Reshaping a two-helix minibinder against Cas1

The target is the type II CRISPR-associated endonuclease Cas1 from Bacteroidota: MPSEFLGIQFKYINKWVDEVKSGDAENHESRAAVYYWKHIFGLDGFTRYAQGEPPNNLLNYGYAILRAITARALIGSGMLPTVGIFHRNKYNAFCLADDIMEPYRIYVDVLVNEIIQSGDSYHDLDTELKTQLLQLPVMDVNIDGKKSPLMVAMSRTTNSLHECFMGISRKLLYPIFE

The starting design is a 76-residue minibinder: MSEADRRLRAVLRDAQREFRRLLDREFRQLLRQLLESDNEEETEAFYKRWVEDMIAEKEAFRLFVEKMRRIFSSSQ

Folding the sequences together gives this model.
């Protein structure tokens, strides 16, 4: 399947999901989520939610790793992960990390898909599966025209955010999924 | 560049390197805790505690840098 087609579909789905989070209705989010997960995993009937059946367990764990990578990068850049630019919820103590990590979630999803497609059991999140997911920090991504480990790329993203806050730059750097 | 400026830059470079080493060491410890945990609530608690601890360490580092800048400024 052409990577250009998948890239276009991911872009539209991610944009649509973000717009639905602003309060427009379960119907758009539900349909976008069903479309996305069907095309990523190829699993009929899969629904993404934190207490759901596997591979929800793998996604939860992968996103926890990603969130930790993001928080590390934010702290290293002098940005506090508890301040949200894109959220108005005063009670979400860690919303900045959630905001910054959103464009990186695809790398978790792809890594989980590789586990699913391997044919190995993933019902129980054992040490072997956790070890595979813990490769996320060193996963190569394309940022600013160069291949970099995801952990390094995240630091470049959070540094660019800091430069934007300081008025030094107007360009926020994110990797491009290919 | 004055001797005070040279010493200040050296102190700050050493302090920044030490903070980076601390952050890297504590992050590896967090990843080990995530590897050993099977409980999502425990994983969330480890993450939140880690973030709070690292924010406190970053603030301590910032205050140290600020103090050093004052000390070397007053010695000129």

The site centres on a helical stretch of Cas1 from N60 to G76, where nonpolar A68, I69 and I75 mix with charged R67 and R72. Target residues F94, K130, L134 and M151 lie around it, and both binder helices reach this surface. Every structure and outcome here comes from computer prediction, not measurement. Each round tests substitutions on the working design, the best so far.

1. Binder F19 packs against target I75, and binder E44 forms a salt bridge with target R67. What does F19A/E44K do to predicted binding? It impairs it severely, leaving no reliable pose. Alanine removes the ring that covers I75, and lysine puts a positive charge near an arginine. Either could be responsible, and the starting design stays.

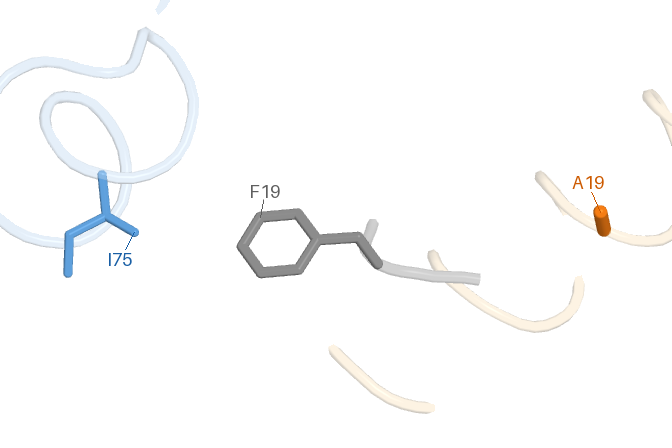
F19A beside target I75, overlaid on the earlier pose, with the old side chain gray, the new one orange and target residues blue. Dashes in these pictures mark polar contacts in a single prediction; only those that persist from model to model count as bonds in the text.

2. Besides F19, the binder has F27 against target A68, I69, R72 and M151, L35 against K130 and L134, and Y47 against R67, A68, A71 and F94. Would swapping in F19L/F27V/L35P/Y47F improve the design? No, it is a large predicted setback, with no convincing placement on Cas1. Valine covers much less surface than phenylalanine, and proline may distort the end of the first helix, but the substitutions cannot be judged separately.

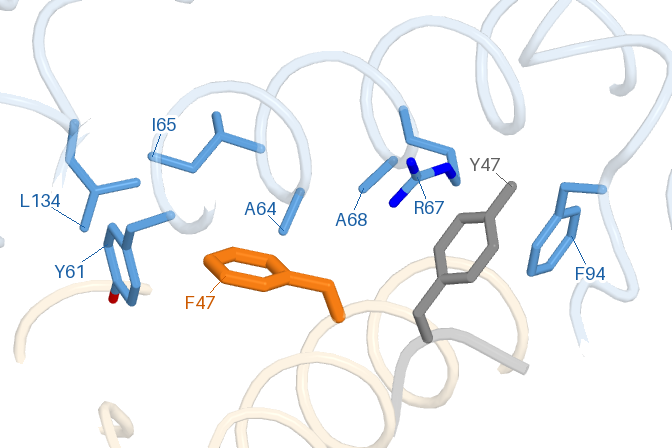
Y47F with target Y61, R67, A68 and F94 among the residues drawn.

3. K58, in the binder's second helix, only grazes target I75, G76 and G78. Is the K58Q variant a stronger or weaker binder? Much stronger, by prediction. Glutamine packs on I75 and hydrogen-bonds to its backbone. A neutral amide probably suits this spot because it can satisfy a backbone group without bringing a charge against a nonpolar side chain. K58Q joins the working design.

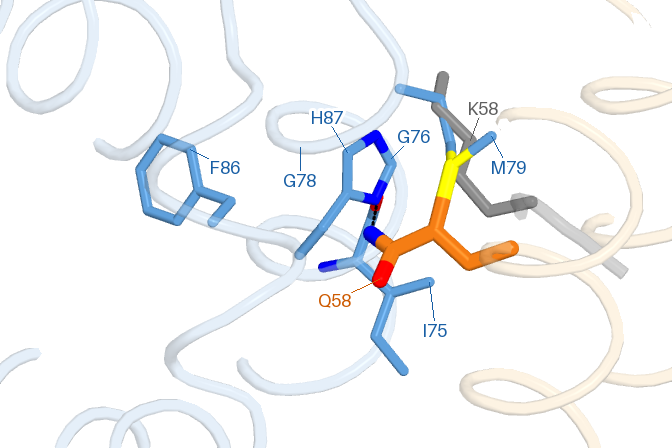
K58Q with target I75, G76, G78 and M79.

4. In the first helix, binder L31 and L35 pack on target L134, and the backbones of L34 and L35 hydrogen-bond to target Y61. Binder R20 has no lasting contact. Does R20K/L31A/L34E/L35W favour binding or disfavour it? The prediction strongly disfavours it, and no clear pose emerges. Shrinking one leucine, charging another and enlarging a third plausibly spoils a close nonpolar fit.

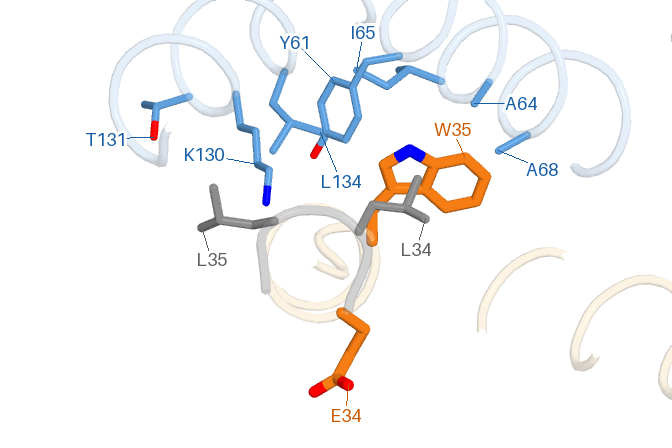
L35W and L34E, overlaid on the earlier pose near target Y61, K130 and L134.

5. Binder F19 and E44 still meet target I75 and R67, while binder E52 and R69 make no regular contact. Would F19W/E44R/E52A/R69F compromise the binder's hold? Yes, it is predicted to do so badly, and the binder finds no dependable position. Tryptophan may crowd I75, and arginine would be expected to repel R67. As in round 1, positions 19 and 44 change together, so their effects remain entangled.

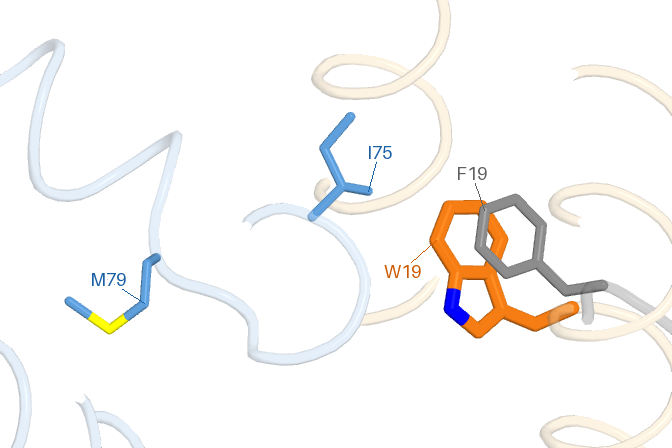
F19W with target I75 and M79.

6. Neither R20 nor R62 of the binder touches Cas1 consistently. What does R20Q/R62I do to predicted binding? It improves it, and both substitutions are carried forward. Q20 just brushes target G76 and I62 has no settled partner, so the contacts do not explain the gain. Shedding positive charge near an arginine-bearing site is one possibility.

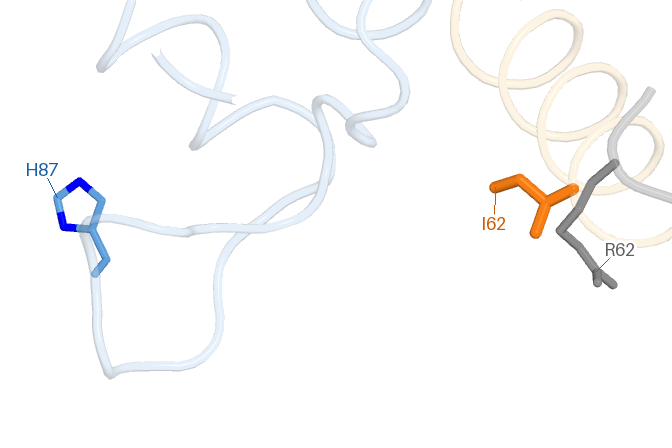
R62I with target H87.

7. Binder L34 hydrogen-bonds through its backbone to target Y61, and binder E40 hydrogen-bonds to N60. Binder W50 rests on A71 and R72, and M54 on I75. Would L34Q/E40Q/W50Q/M54V make a better design? No, predicted binding falls sharply and the pose becomes uncertain. Trading nonpolar side chains for glutamines and shortening M54 may leave the central target helix poorly covered.

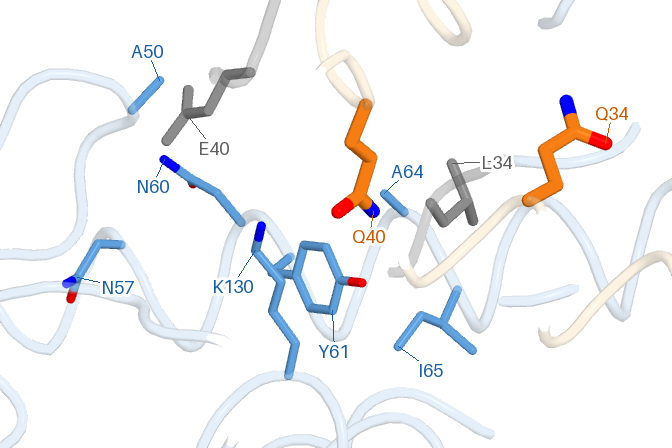
E40Q and L34Q, overlaid on the earlier pose near target N57, N60 and Y61.

8. Binder L23 packs on target R72 and I75, while E40 holds N60, Y47 spans R67 to F94, and Q58 bonds to the I75 backbone. Is L23K/E40M/Y47L/Q58V stronger or weaker? Neither: it is predicted to be about on par, so the working design stays. The binder shifts, with M40 on target Y61 and L47 on A64, I65 and A68, while K23 and V58 scarcely engage. Binder E26 replaces D24 as the salt-bridge partner of R72. The new arrangement seems to offset what is lost.

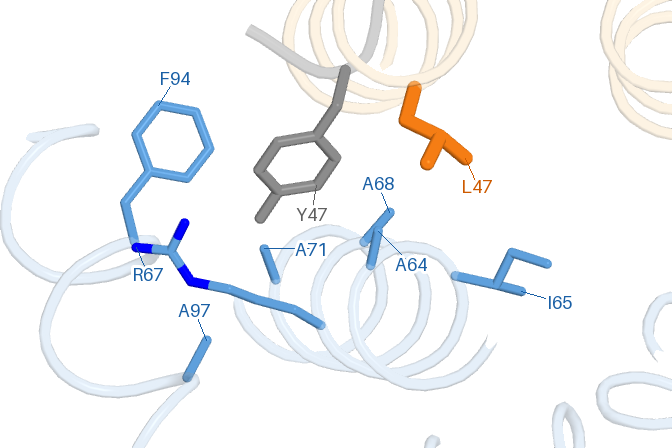
Y47L with target A64, I65, A68 and F94 among the residues drawn.

9. Binder Q16 skims target G76, and binder F27 sits among A68, I69, R72 and M151. Does Q16I/F27L favour binding? It heavily disfavours it in the prediction. I16 has no stable contact, and L27 keeps its other partners but no longer reaches I69. Gains elsewhere, including a hydrogen bond from binder Q20 to R72, do not compensate. Leucine may underfill the space the ring occupied, though Q16I could contribute.

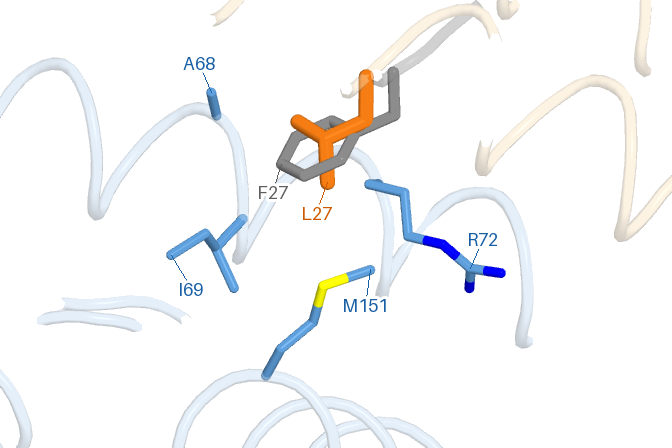
F27L with target A68, I69, R72 and M151.

10. Binder L35 lies on target K130 and L134, E40 on N60, Y47 on the patch around A68 and F94, and Q58 on I75. Would L35E/E40G/Y47D/Q58L loosen the hold? Yes, drastically, according to a prediction that yields no trustworthy pose. Acids now face largely nonpolar surfaces, where burying a charge is costly, and glycine tends to weaken a helix. Leucine also lacks the hydrogen-bonding amide of Q58.

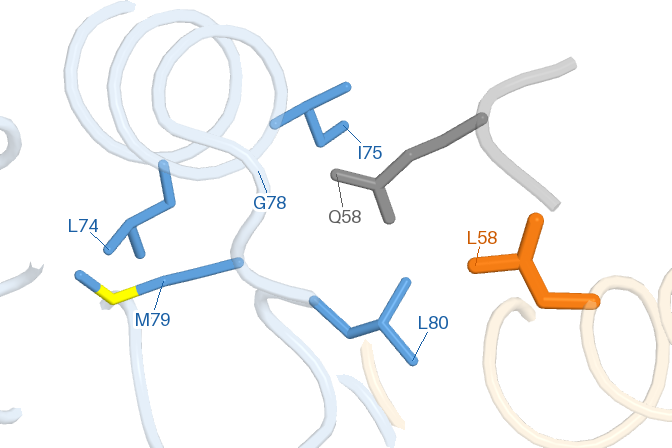
Q58L, overlaid on the earlier pose near target I75, G78 and M79.

11. Binder E40, early in the second helix, both packs on target N60 and hydrogen-bonds to it. What does E40A alone do to predicted binding? It impairs it greatly. Alanine makes no sustained contact, which suggests this position needs enough reach to engage Cas1. Glutamate may not be the only answer, since M40 reaches Y61 in round 8, albeit with other substitutions and a shifted pose.

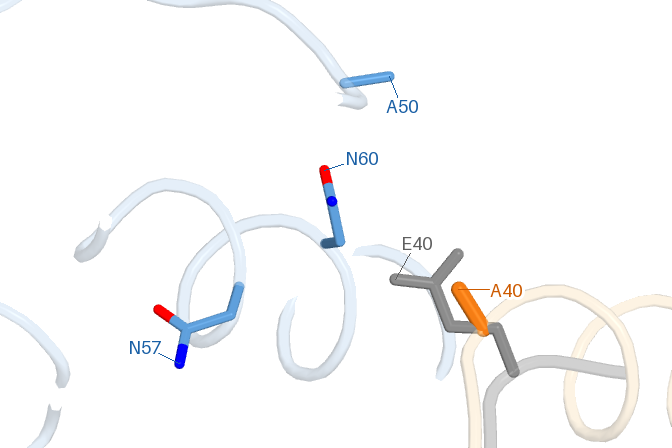
E40A with target A50, N57 and N60.

12. Binder L23 and F27 both lean on target R72, with L23 also touching I75 and F27 reaching M151. Would L23E/F27W be an upgrade? No, it is a major predicted step back. E23 gains a salt bridge with R72 but leaves I75, W27 loses M151, and binder F19 also comes off I75. The new charge pair apparently cannot repay the lost nonpolar packing.

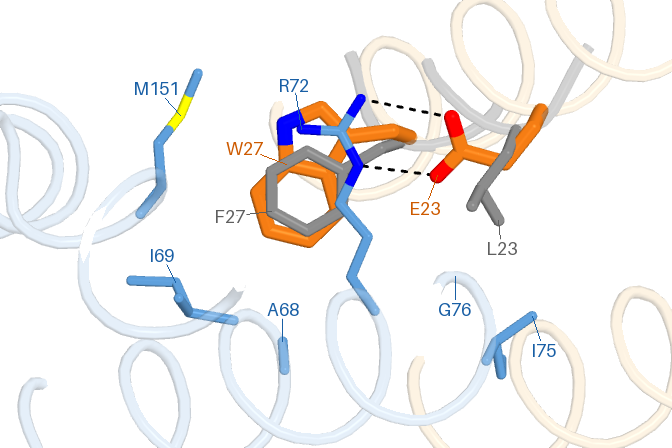
F27W and L23E with target I69, R72, I75 and M151 among the residues drawn.

13. Binder Q16 lightly touches target G76, and T43 is similarly loose against Y61 and A64. Binder L34 bonds to Y61 through its backbone, and W50 packs on A71 and R72. Is Q16Y/L34M/T43Q/W50M stronger or weaker? Stronger, in the prediction, and all four are kept. Y16 packs on target M79, L80 and P81. M34 retains the backbone bond and packs on Y61 and A64, Q43 also rests on Y61, and M50 settles on A68. Binder Q20 now hydrogen-bonds to R72. Broader coverage probably helps, but no single substitution can claim the gain.

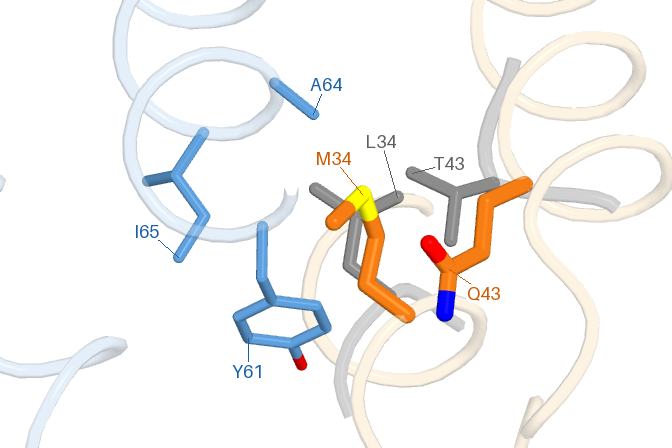
L34M and T43Q with target Y61, A64 and I65.

14. Binder Y16 now lies across target M79, L80 and P81. Does Y16R favour binding or disfavour it? Neither, the prediction suggests, and Y16 stays. Arginine finds no steady partner, and binder Q20 and L23 lose their contacts with R72. That so much can go with little effect implies the tyrosine's packing is dispensable, and that the previous gain may rest on the other substitutions.

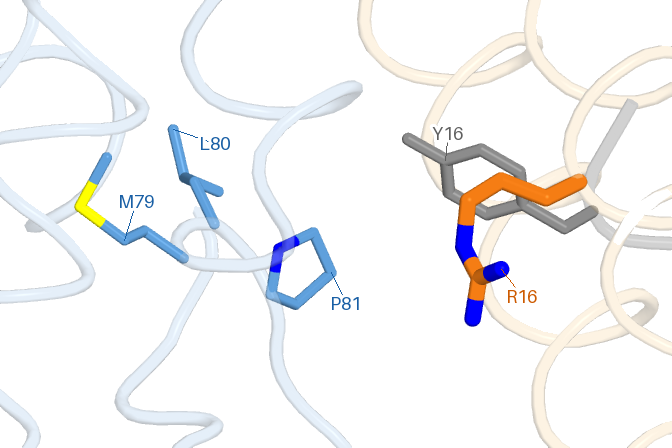
Y16R with target M79, L80 and P81.

15. Binder L23 packs on target R72 and I75, and binder Q58 bonds to the I75 backbone while resting on I75 and M79. Would L23F/Q58D compromise the hold? Yes, the predicted loss is large, with no credible pose. Aspartate is shorter than glutamine and cannot donate a hydrogen bond to a backbone carbonyl, while phenylalanine may be too bulky at 23. Either could account for it.

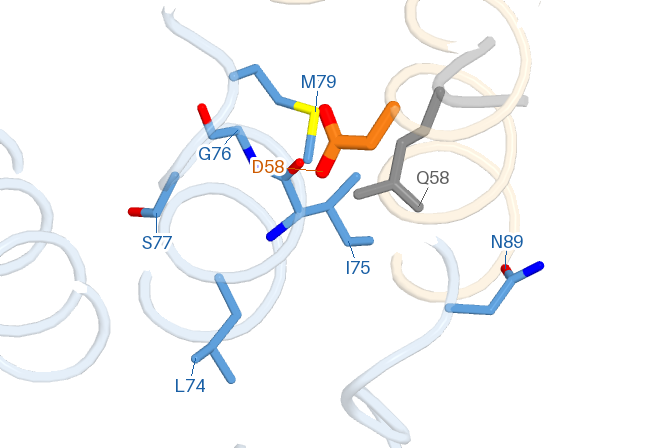
Q58D, overlaid on the earlier pose near target I75, G76 and M79.

The best design overall comes from round 13 and carries Q16Y/Q20 from R20Q, along with L34M/T43Q/W50M/K58Q/R62I. Its modelled interface is confident, and it is predicted to bind far better than the start: MSEADRRLRAVLRDAYREFQRLLDREFRQLLRQMLESDNEEEQEAFYKRMVEDMIAEQEAFILFVEKMRRIFSSSQ

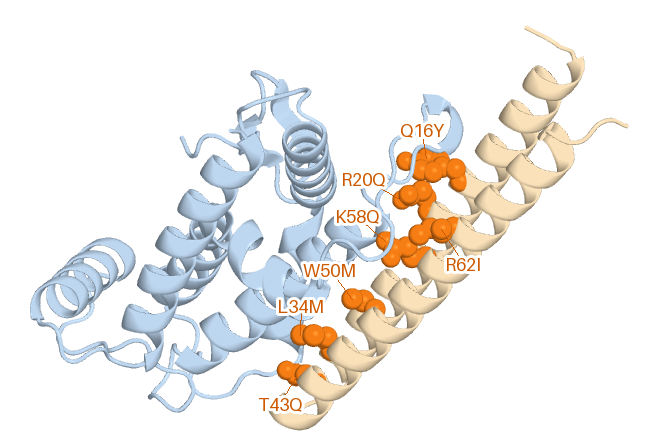
The final complex, with Cas1 pale blue, the binder pale orange and side chains that differ from the start as orange spheres.

For this site, the predictions favour nonpolar cover over the central target helix, with polar contacts at its ends. The clearest evidence is for glutamine at binder position 58, bonding to the backbone of target I75, and for a side chain at 40 with enough reach, here glutamate meeting target N60.

The rest comes from combined substitutions and is less certain. The favoured design has binder L23 on target R72 and I75, F27 against I69 and M151, L31 and L35 on L134, and Y47 between A68 and F94. Flexible methionines at 34 and 50 and glutamine at 43 cover the stretch from Y61 to A68, while acidic D24 and E44 pair with target R72 and R67. Neutral residues are preferred at 20 and 62, and position 16 accepts tyrosine or arginine.

The predictions argue against trimming E40 to alanine, and more tentatively against resizing F19 or F27, placing a positive charge at 44, or putting acids where the binder packs on nonpolar surface, even when a salt bridge is on offer.